# Side-chain substitutions in a minibinder against an ArpU family transcriptional regulator

The target is an ArpU family transcriptional regulator.

Target sequence: MRANISNELINAIDERIYLDLELHVLTKKMNEAEKQGNEGFSKHLDNLIQNTIKQRKQTQDYLVKNGIKIFDVVEDDDKEFVEYPYYQKVNGGYKEGTMRYWRHAIRYKLKQRMSKYL

Starting binder sequence: SVKEEVDKLALEIKDLADKIKAAYQKIAKERGSKKAENDAENMERFKEQMLEAKNQPSNEEELKEMKKILKKLKRAFEKELKKVLAQ

The two are predicted to dock like this:
Amino acid sequence: MRANISNELINAIDERIYLDLELHVLTKKMNEAEKQGNEGFSKHLDNLIQNTIKQRKQTQDYLVKNGIKIFDVVEDDDKEFVEYPYYQKVNGGYKEGTMRYWRHAIRYKLKQRMSKYL
Amino acid sequence: SVKEEVDKLALEIKDLADKIKAAYQKIAKERGSKKAENDAENMERFKEQMLEAKNQPSNEEELKEMKKILKKLKRAFEKELKKVLAQ
């Protein structure tokens, strides 16, 4: 019995999680720019949001095609780690797992990813 | 240098992660535990995450911050190793 999902699917789950985090940050920035009357920056952020939504849809479609569902983040009490439960639908049931992250790795990778366009 | 201290901490954490992973793999094999299998896989992911993150600092102030958070991670892994070996 195979106990793990492929590295390709793991990478897609990781990508899906980071795209959600990026959209959250971009949406907050856009709302702030609108509140400040900075229409040019707000429009730029909206364009970034639309591109990121498109990327998320492509990744989400791939995950759905492979029977993957990702659940909302669960934070550990120790504040060092966070986890995203997931399952993969297979014949005869589900394979369950979690994507666990060191919280600081998320912060660094999110900054690195967003530095490419901000 | 702070960079050398960060690299030394990273090697220590890598060693701890490898030991924790091996302990979970032994539990998974002996008990048929799917949770222990997943915990072992997550230890490998934590190791990869740490090794990637340690290369992000670009100045001495950021390296000092990385050293601080790696010390915390090392303590967390030392605690985890004790916990898993007591099982």
């Amino acid at each position: 019995m195979r106990a793990n999902i492929s590295n390709e699917l793991i990478n897609a789950i990781d990508e899906r999680i980071y795209l959600d985090l990026e959209l959250h940050v971009l949406t907050k920035k856009m709302n702030e720019a609108e509140k400040q009357g900075n229409e040019g920056f707000s429009k730029h952020l909206d364009n970034l949001i639309q591109n990121t939504i498109k990327q998320r849809k492509q990744t989400q479609d791939y995950l759905v095609k492979n029977g993957i569902k990702i659940f909302d983040v669960v934070e550990d009490d120790d504040k060092e780690f966070v986890e995203y439960p997931y399952y993969q639908k297979v014949n005869g049931g589900y394979k369950e797992g979690t994507m666990r992250y060191w919280r600081h790795a998320i912060r660094y990778k999110l900054k690195q990813r967003m530095s490419k366009y901000l | 240098s702070v960079k050398e201290e960060v690299d030394k901490l990273a090697l220590e954490i890598k060693d701890l992660a490898d030991k924790i992973k091996a302990a979970y793999q032994k539990i998974a094999k002996e008990r048929g535990s799917k949770k222990a299998e997943n915990d072992a896989e997550n230890m490998e992911r934590f190791k990869e995450q740490m090794l990637e993150a340690k290369n992000q600092p670009s100045n001495e102030e950021e390296l000092k911050e990385m050293k601080k958070i790696l010390k915390k991670l090392k303590r967390a892994f030392e605690k985890e190793l004790k916990k898993v070996l007591a099982q």

Every structure and binding effect described here is predicted by computation rather than measured.

1. For the N38H variant, predicted affinity falls relative to the starting design, our first reference. N38, on binder helix 2, hydrogen-bonds to both the backbone and side chain of target T98. Histidine keeps the backbone bond and touches target G97, but the T98 side chain loses its bonds to binder positions 38 and 42. The small amide probably suits this shared network better than a ring.

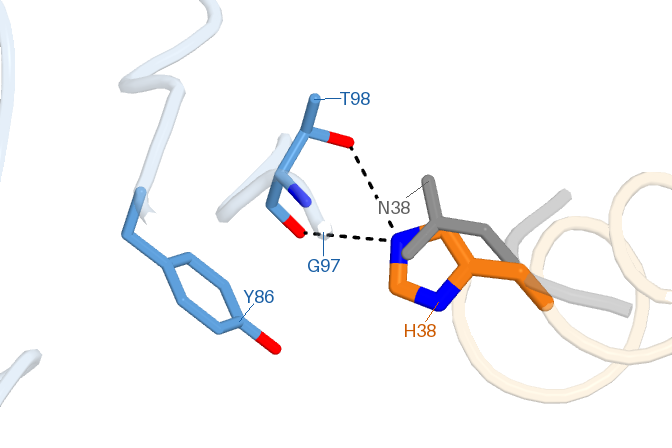
N38H beside target Y86, G97 and T98, with the old side chain gray, the new one orange and target residues blue. These views use one predicted model apiece and draw its polar contacts as dashes; the text goes by what most predictions agree on, which may be fewer bonds.

2. Carrying F46Y and Q49I on helix 2, this variant is predicted to be a far weaker binder and cannot be placed reliably on the target. In the reference, F46 lies against target F81, R100 and Y101, while Q49 hydrogen-bonds to the backbone of target R100 and W102. Isoleucine's side chain cannot make those bonds, though the added tyrosine hydroxyl may also contribute.

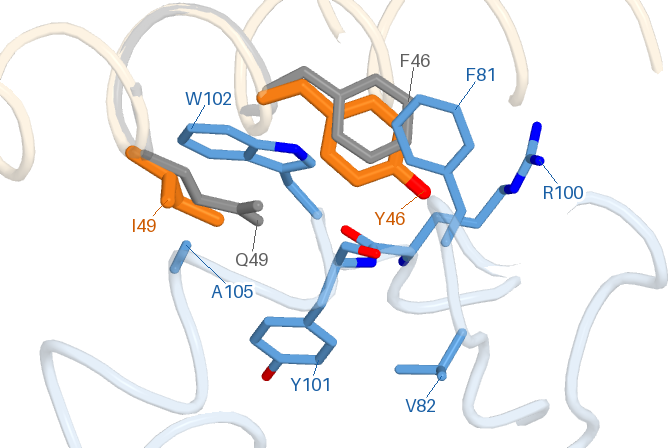
F46Y and Q49I laid onto the reference pose, near target F81, R100, Y101 and W102.

3. Together, N42K, Q56T and F77A are an affinity-reducing change in the prediction. Lysine trades the hydrogen bonds of N42 to target T98 and R100 for a salt bridge to target E83. Threonine still meets target Y108, but alanine, on helix 3, loses hold of target F81. The new charge pair apparently cannot repay these losses.

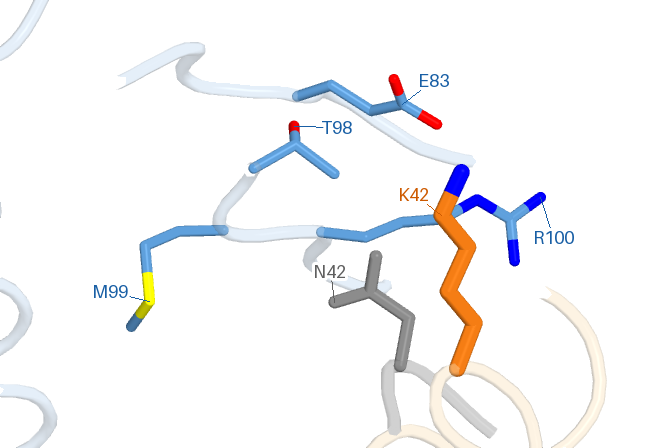
N42K with target E83, T98, M99 and R100.

4. Next come A53R and Q56V on helix 2, and the prediction is reduced binding. Both positions touch target Y108 in the reference, and neither holds a steady contact afterward. The binder shifts, its E80 pairing with target R100 while its F46 leaves target F81. A local change can thus reach across the interface.

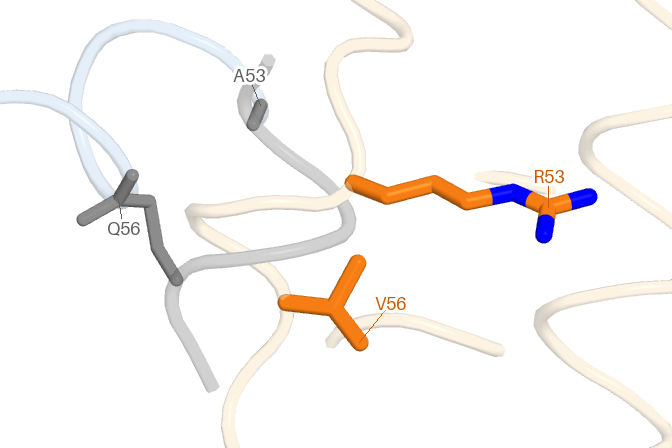
A53R and Q56V, with the old binder laid onto the new pose.

5. With Q49W and F77Y, modelled affinity falls. Tyrosine preserves the contact with target F81, but tryptophan keeps only target A105 and gives up glutamine's bonds to the target backbone. The binder moves and forms salt bridges to target K111 and R100, which again seem insufficient compensation.

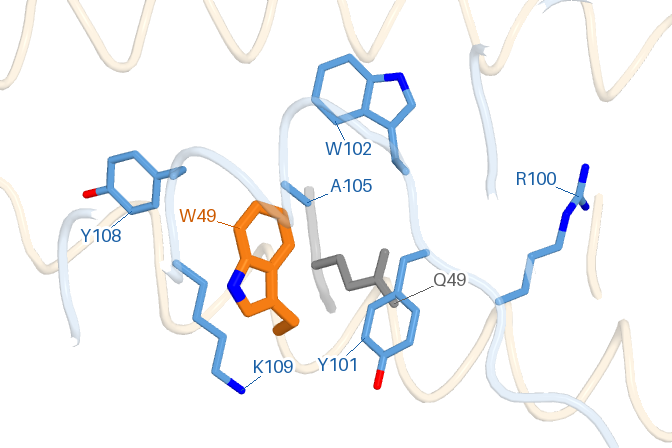
Q49W among target R100, Y101, W102 and A105.

6. The variant with E37D, R45F and L73V is predicted to be a stronger binder. On helix 2, R45 touches only target M99, whereas phenylalanine spreads across target M99, R100 and Y101. D37 meets target M1, and binder N42 gains a hydrogen bond to target R2. On helix 3, the shorter V73 keeps target W102 but loses F81. The ring's broader coverage is a plausible contributor, though this variant alone cannot assign credit. All three substitutions pass into the new reference.

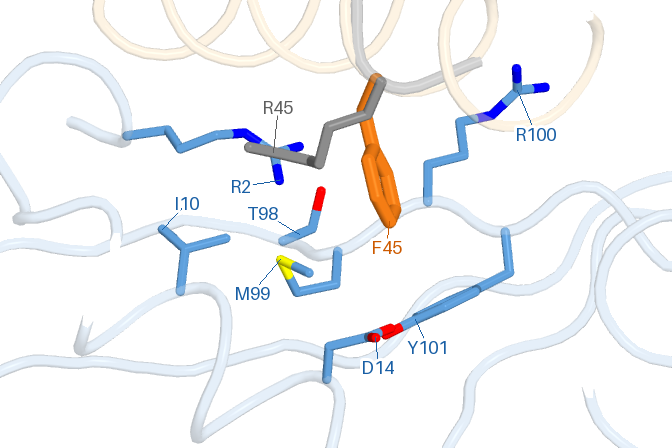
R45F with target R2, M99, R100 and Y101.

7. N42Q, M50I and K72N make a strongly affinity-reducing set in the calculation, leaving no dependable bound structure. Glutamine lengthens the amide that bonds to target R2, T98 and R100, and isoleucine puts a branched side chain where methionine meets target W102. Either could spoil the fit. Binder K72 only grazes target E80, but its replacement cannot be excluded as a cause.

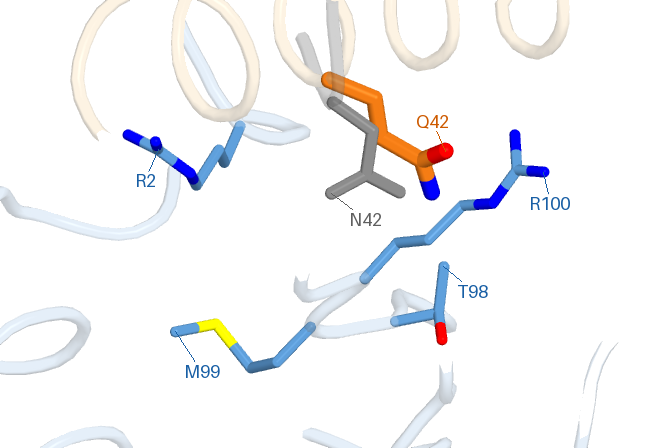
N42Q with target R2, T98, M99 and R100.

8. For K34E with N38H, the prediction is much weaker binding. Binder K34 rests against target M1, a contact glutamate does not sustain. Histidine now touches target T98 without hydrogen-bonding to it, and binder N42 loses its bond to the T98 side chain. This echoes variant 1, where N38H alone disturbs the same network.

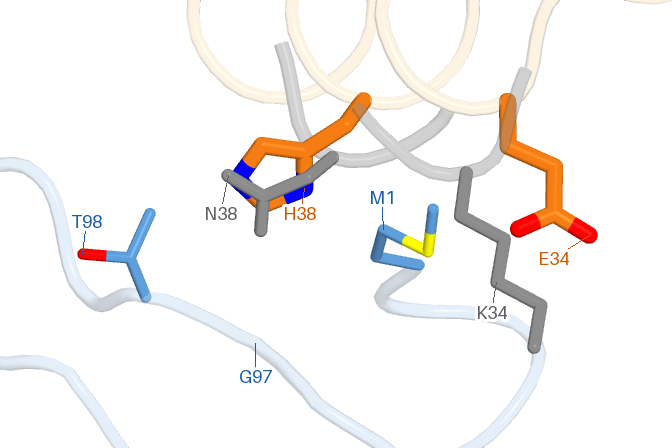
N38H and K34E beside target M1, G97 and T98.

9. With E41L and F45H on helix 2, predicted affinity falls sharply. Leucine leaves target R2 and A3 and merely brushes target I5. Histidine stays against target M99 and Y101 and bonds to the R100 backbone, but binder N42 loses its bond to target R2. A looser hold on the target's N-terminal end may be part of the cost.

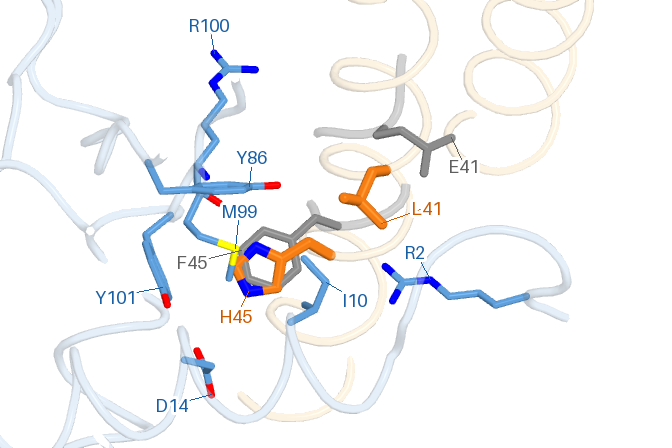
F45H and E41L near target R2, I10, M99, R100 and Y101.

10. Combining N42D, Q49F and A53V gives a far weaker predicted binder, with no trustworthy placement. Chemistry suggests why: neither aspartate nor phenylalanine can donate the side-chain hydrogen bonds that the original amides offer the target backbone. Valine also adds bulk where alanine sits against target A105.

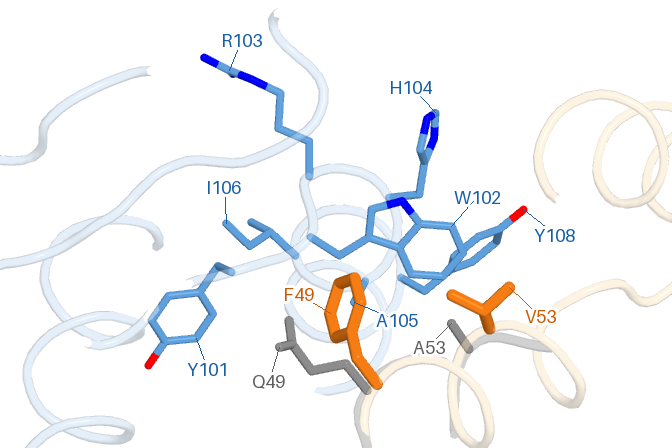
Q49F and A53V laid onto the reference pose, near target Y101, W102, A105 and Y108.

11. F46W, Q49M and E65H are computed to be a strongly affinity-reducing combination. The bound arrangement is too uncertain to read, so we reason from the reference. Tryptophan may crowd target F81 and W102, methionine lacks the amide that bonds to the target backbone, and histidine removes the helix 3 charge that pairs with target R107.

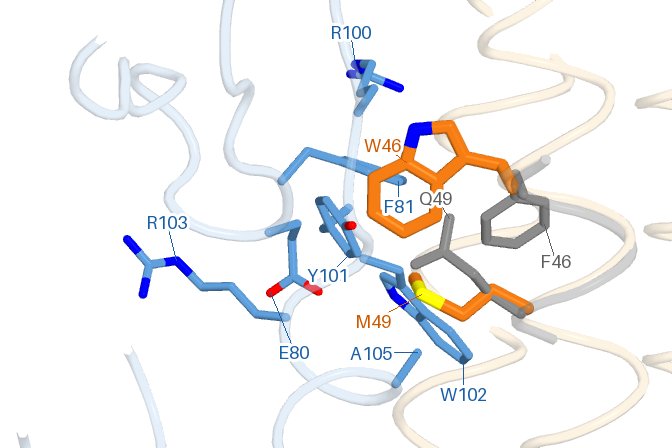
Q49M and F46W laid onto the reference pose, near target F81, R100, Y101 and W102.

12. Q56M on its own is predicted to leave binding about the same. Methionine lies against target Y108, as glutamine does, and also reaches target Q112. An added contact need not bring an advantage, and the reference keeps Q56.

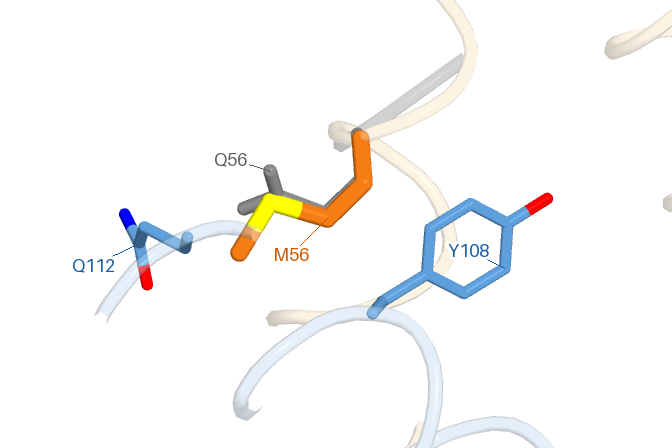
Q56M beside target Y108 and Q112.

13. For F45E with Q56M, expected affinity stays roughly level. Glutamate exchanges the ring's contacts with target M99, R100 and Y101 for a salt bridge to target R2. Binder E41 gains a bond to the R2 backbone, binder N38 loses its bonds to target T98, and M56 touches target Y108, K109 and Q112. Since Q56M alone is neutral, the polar contacts around R2 appear to offset the losses. Neither substitution is kept.

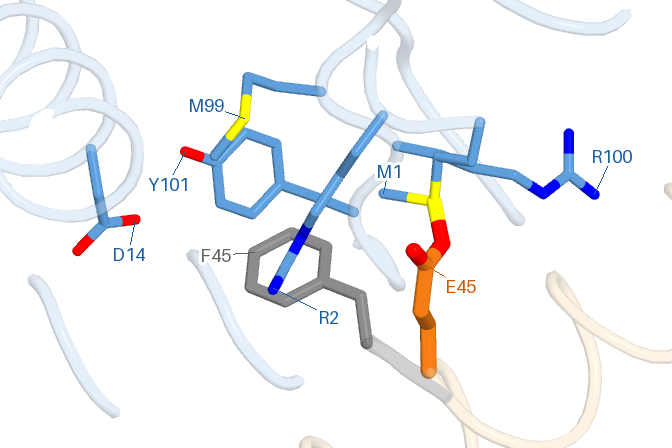
F45E with target M1, R2, M99, R100 and Y101.

14. The Q56K variant is predicted to bind about as well as the reference and is not carried forward. Lysine keeps the contact with target Y108 and adds a hydrogen bond to target Q112. Glutamine, methionine and lysine all have flexible stems that can lie along a ring, which may be all this position needs.

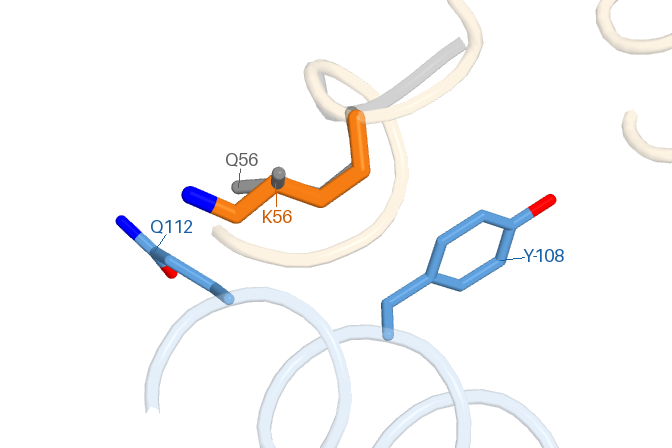
Q56K beside target Y108 and Q112.

15. N42W with V73M is a strongly affinity-reducing change in the model. Methionine touches target W102, as valine does. Tryptophan reaches target F81 and keeps a bond to the R100 backbone, but forfeits the bonds to target R2 and T98. Binder N38 loses its T98 bonds too, suggesting that bulk at 42 disrupts the neighboring asparagine.

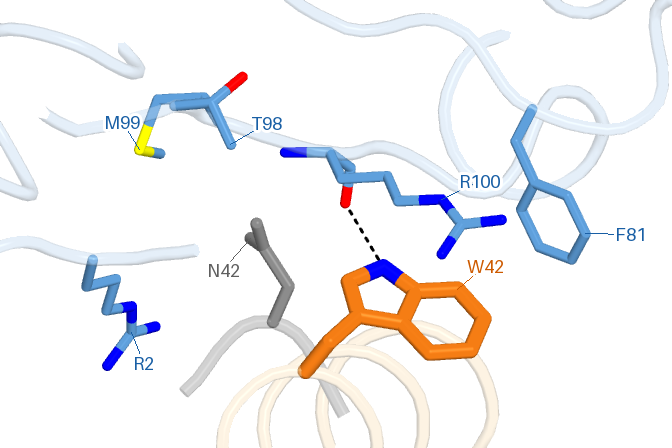
N42W among target R2, F81, T98 and R100.

16. F45R restores the starting arginine, and the prediction is reduced binding. Its contact shrinks to target M99, and target R2 loses its contact with binder E41 and its bond to binder N42. This isolates one part of variant 6 and supports a benefit from phenylalanine. Arginine covers less of the strand, and its charge may be unwelcome near target R2, where glutamate finds a partner.

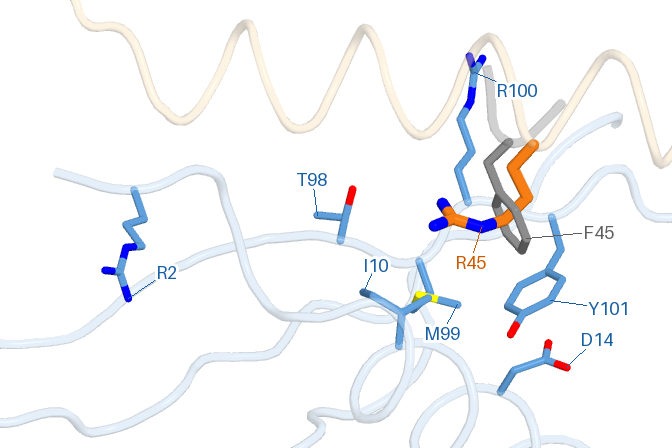
F45R with target R2, M99, R100 and Y101.

17. For K72M, predicted affinity falls steeply. Lysine scarcely reaches target E80, whereas methionine settles against target H104 and the binder shifts. Binder F45 moves from target R100 and Y101 to I10 and D14, and binder N42 loses its bond to the side chain of target T98. The new contact may draw the binder out of register, so a residue that hardly touches the target is not necessarily free to change.

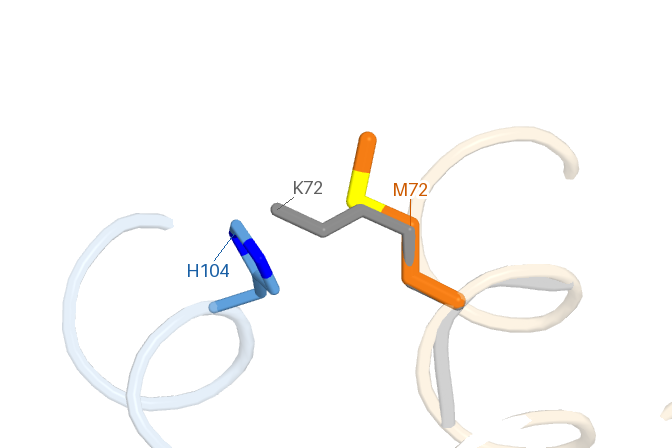
K72M beside target H104, with the old binder laid onto the new pose.

18. As a variant of the reference, F46L is a stronger predicted binder. Phenylalanine here touches target F81 and W102, and leucine keeps both while adding R100 and Y101. On binder helix 3, A76 and F77 regain target F81, and K72 meets target E80. The smaller side chain seems to let both helices sit closer to the target. L46 joins the reference.

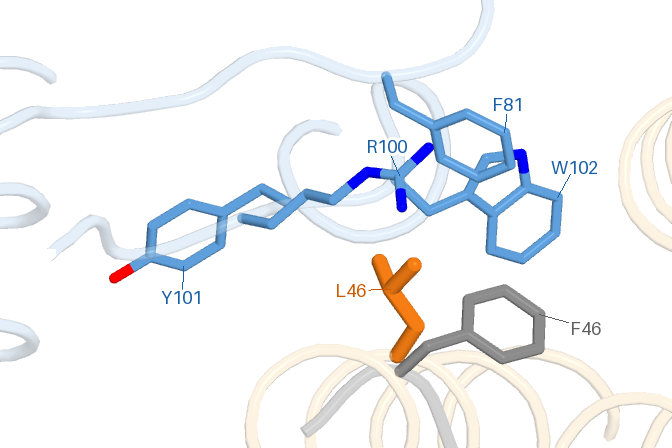
F46L among target F81, R100, Y101 and W102.

19. E41F with V73L is predicted to be an affinity-enhancing change. Position 41 leaves target R2 for the nonpolar side chains of target I10 and M99, natural partners for a phenyl ring. Leucine, the starting residue at 73, again spans target F81 and W102, while binder K72 loses its contact with target E80. Both substitutions add hydrophobic contact, and their shares cannot be separated. Both are kept.

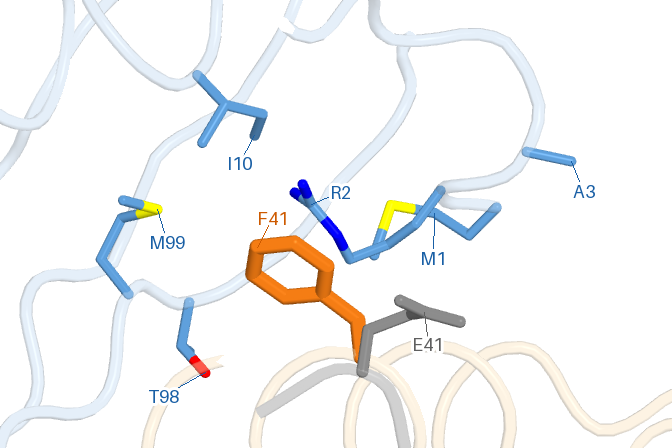
E41F with target R2, A3, I10 and M99.

Variant 19 is the best design overall and is predicted to bind far better than the start. It differs from the start by E37D, E41F, R45F and F46L. D37 makes no steady contact in the final model and is never tested alone.

Final binder sequence: SVKEEVDKLALEIKDLADKIKAAYQKIAKERGSKKADNDAFNMEFLKEQMLEAKNQPSNEEELKEMKKILKKLKRAFEKELKKVLAQ

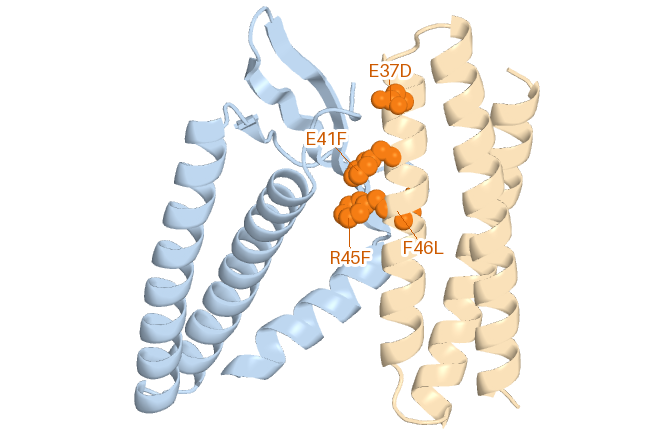
The final complex, with the target pale blue, the binder pale orange and side chains that differ from the start as orange spheres.

The predictions favor a binder that hydrogen-bonds along the target strand from T98 to W102, using asparagines at binder positions 38 and 42 and glutamine at 49. Every variant that replaces one of these amides fares worse, although only position 38 is tested alone.

Around this polar core, the predictions favor hydrophobic side chains sized to their sites. Binder F41 covers target I10 and M99, and binder F45 covers target M99, R100 and Y101, with glutamate at 45 a roughly equal alternative in the one setting tried. Leucine does better than phenylalanine at binder position 46 and shares target F81 and W102 with binder L73. Binder M50, I69 and L70 also surround target W102, while binder A76 and F77 meet target F81. Binder A53, Q56 and M66 contact target Y108, and position 56 accepts methionine or lysine as well.

The changes to avoid, on these predictions, are replacing the binder's strand-binding amides, putting arginine at 45 and putting methionine at 72. Larger residues at 46 and 53 also deserve caution, though they appear only in combinations. A new salt bridge or nonpolar contact is a poor trade here when it comes with a shift of the whole binder.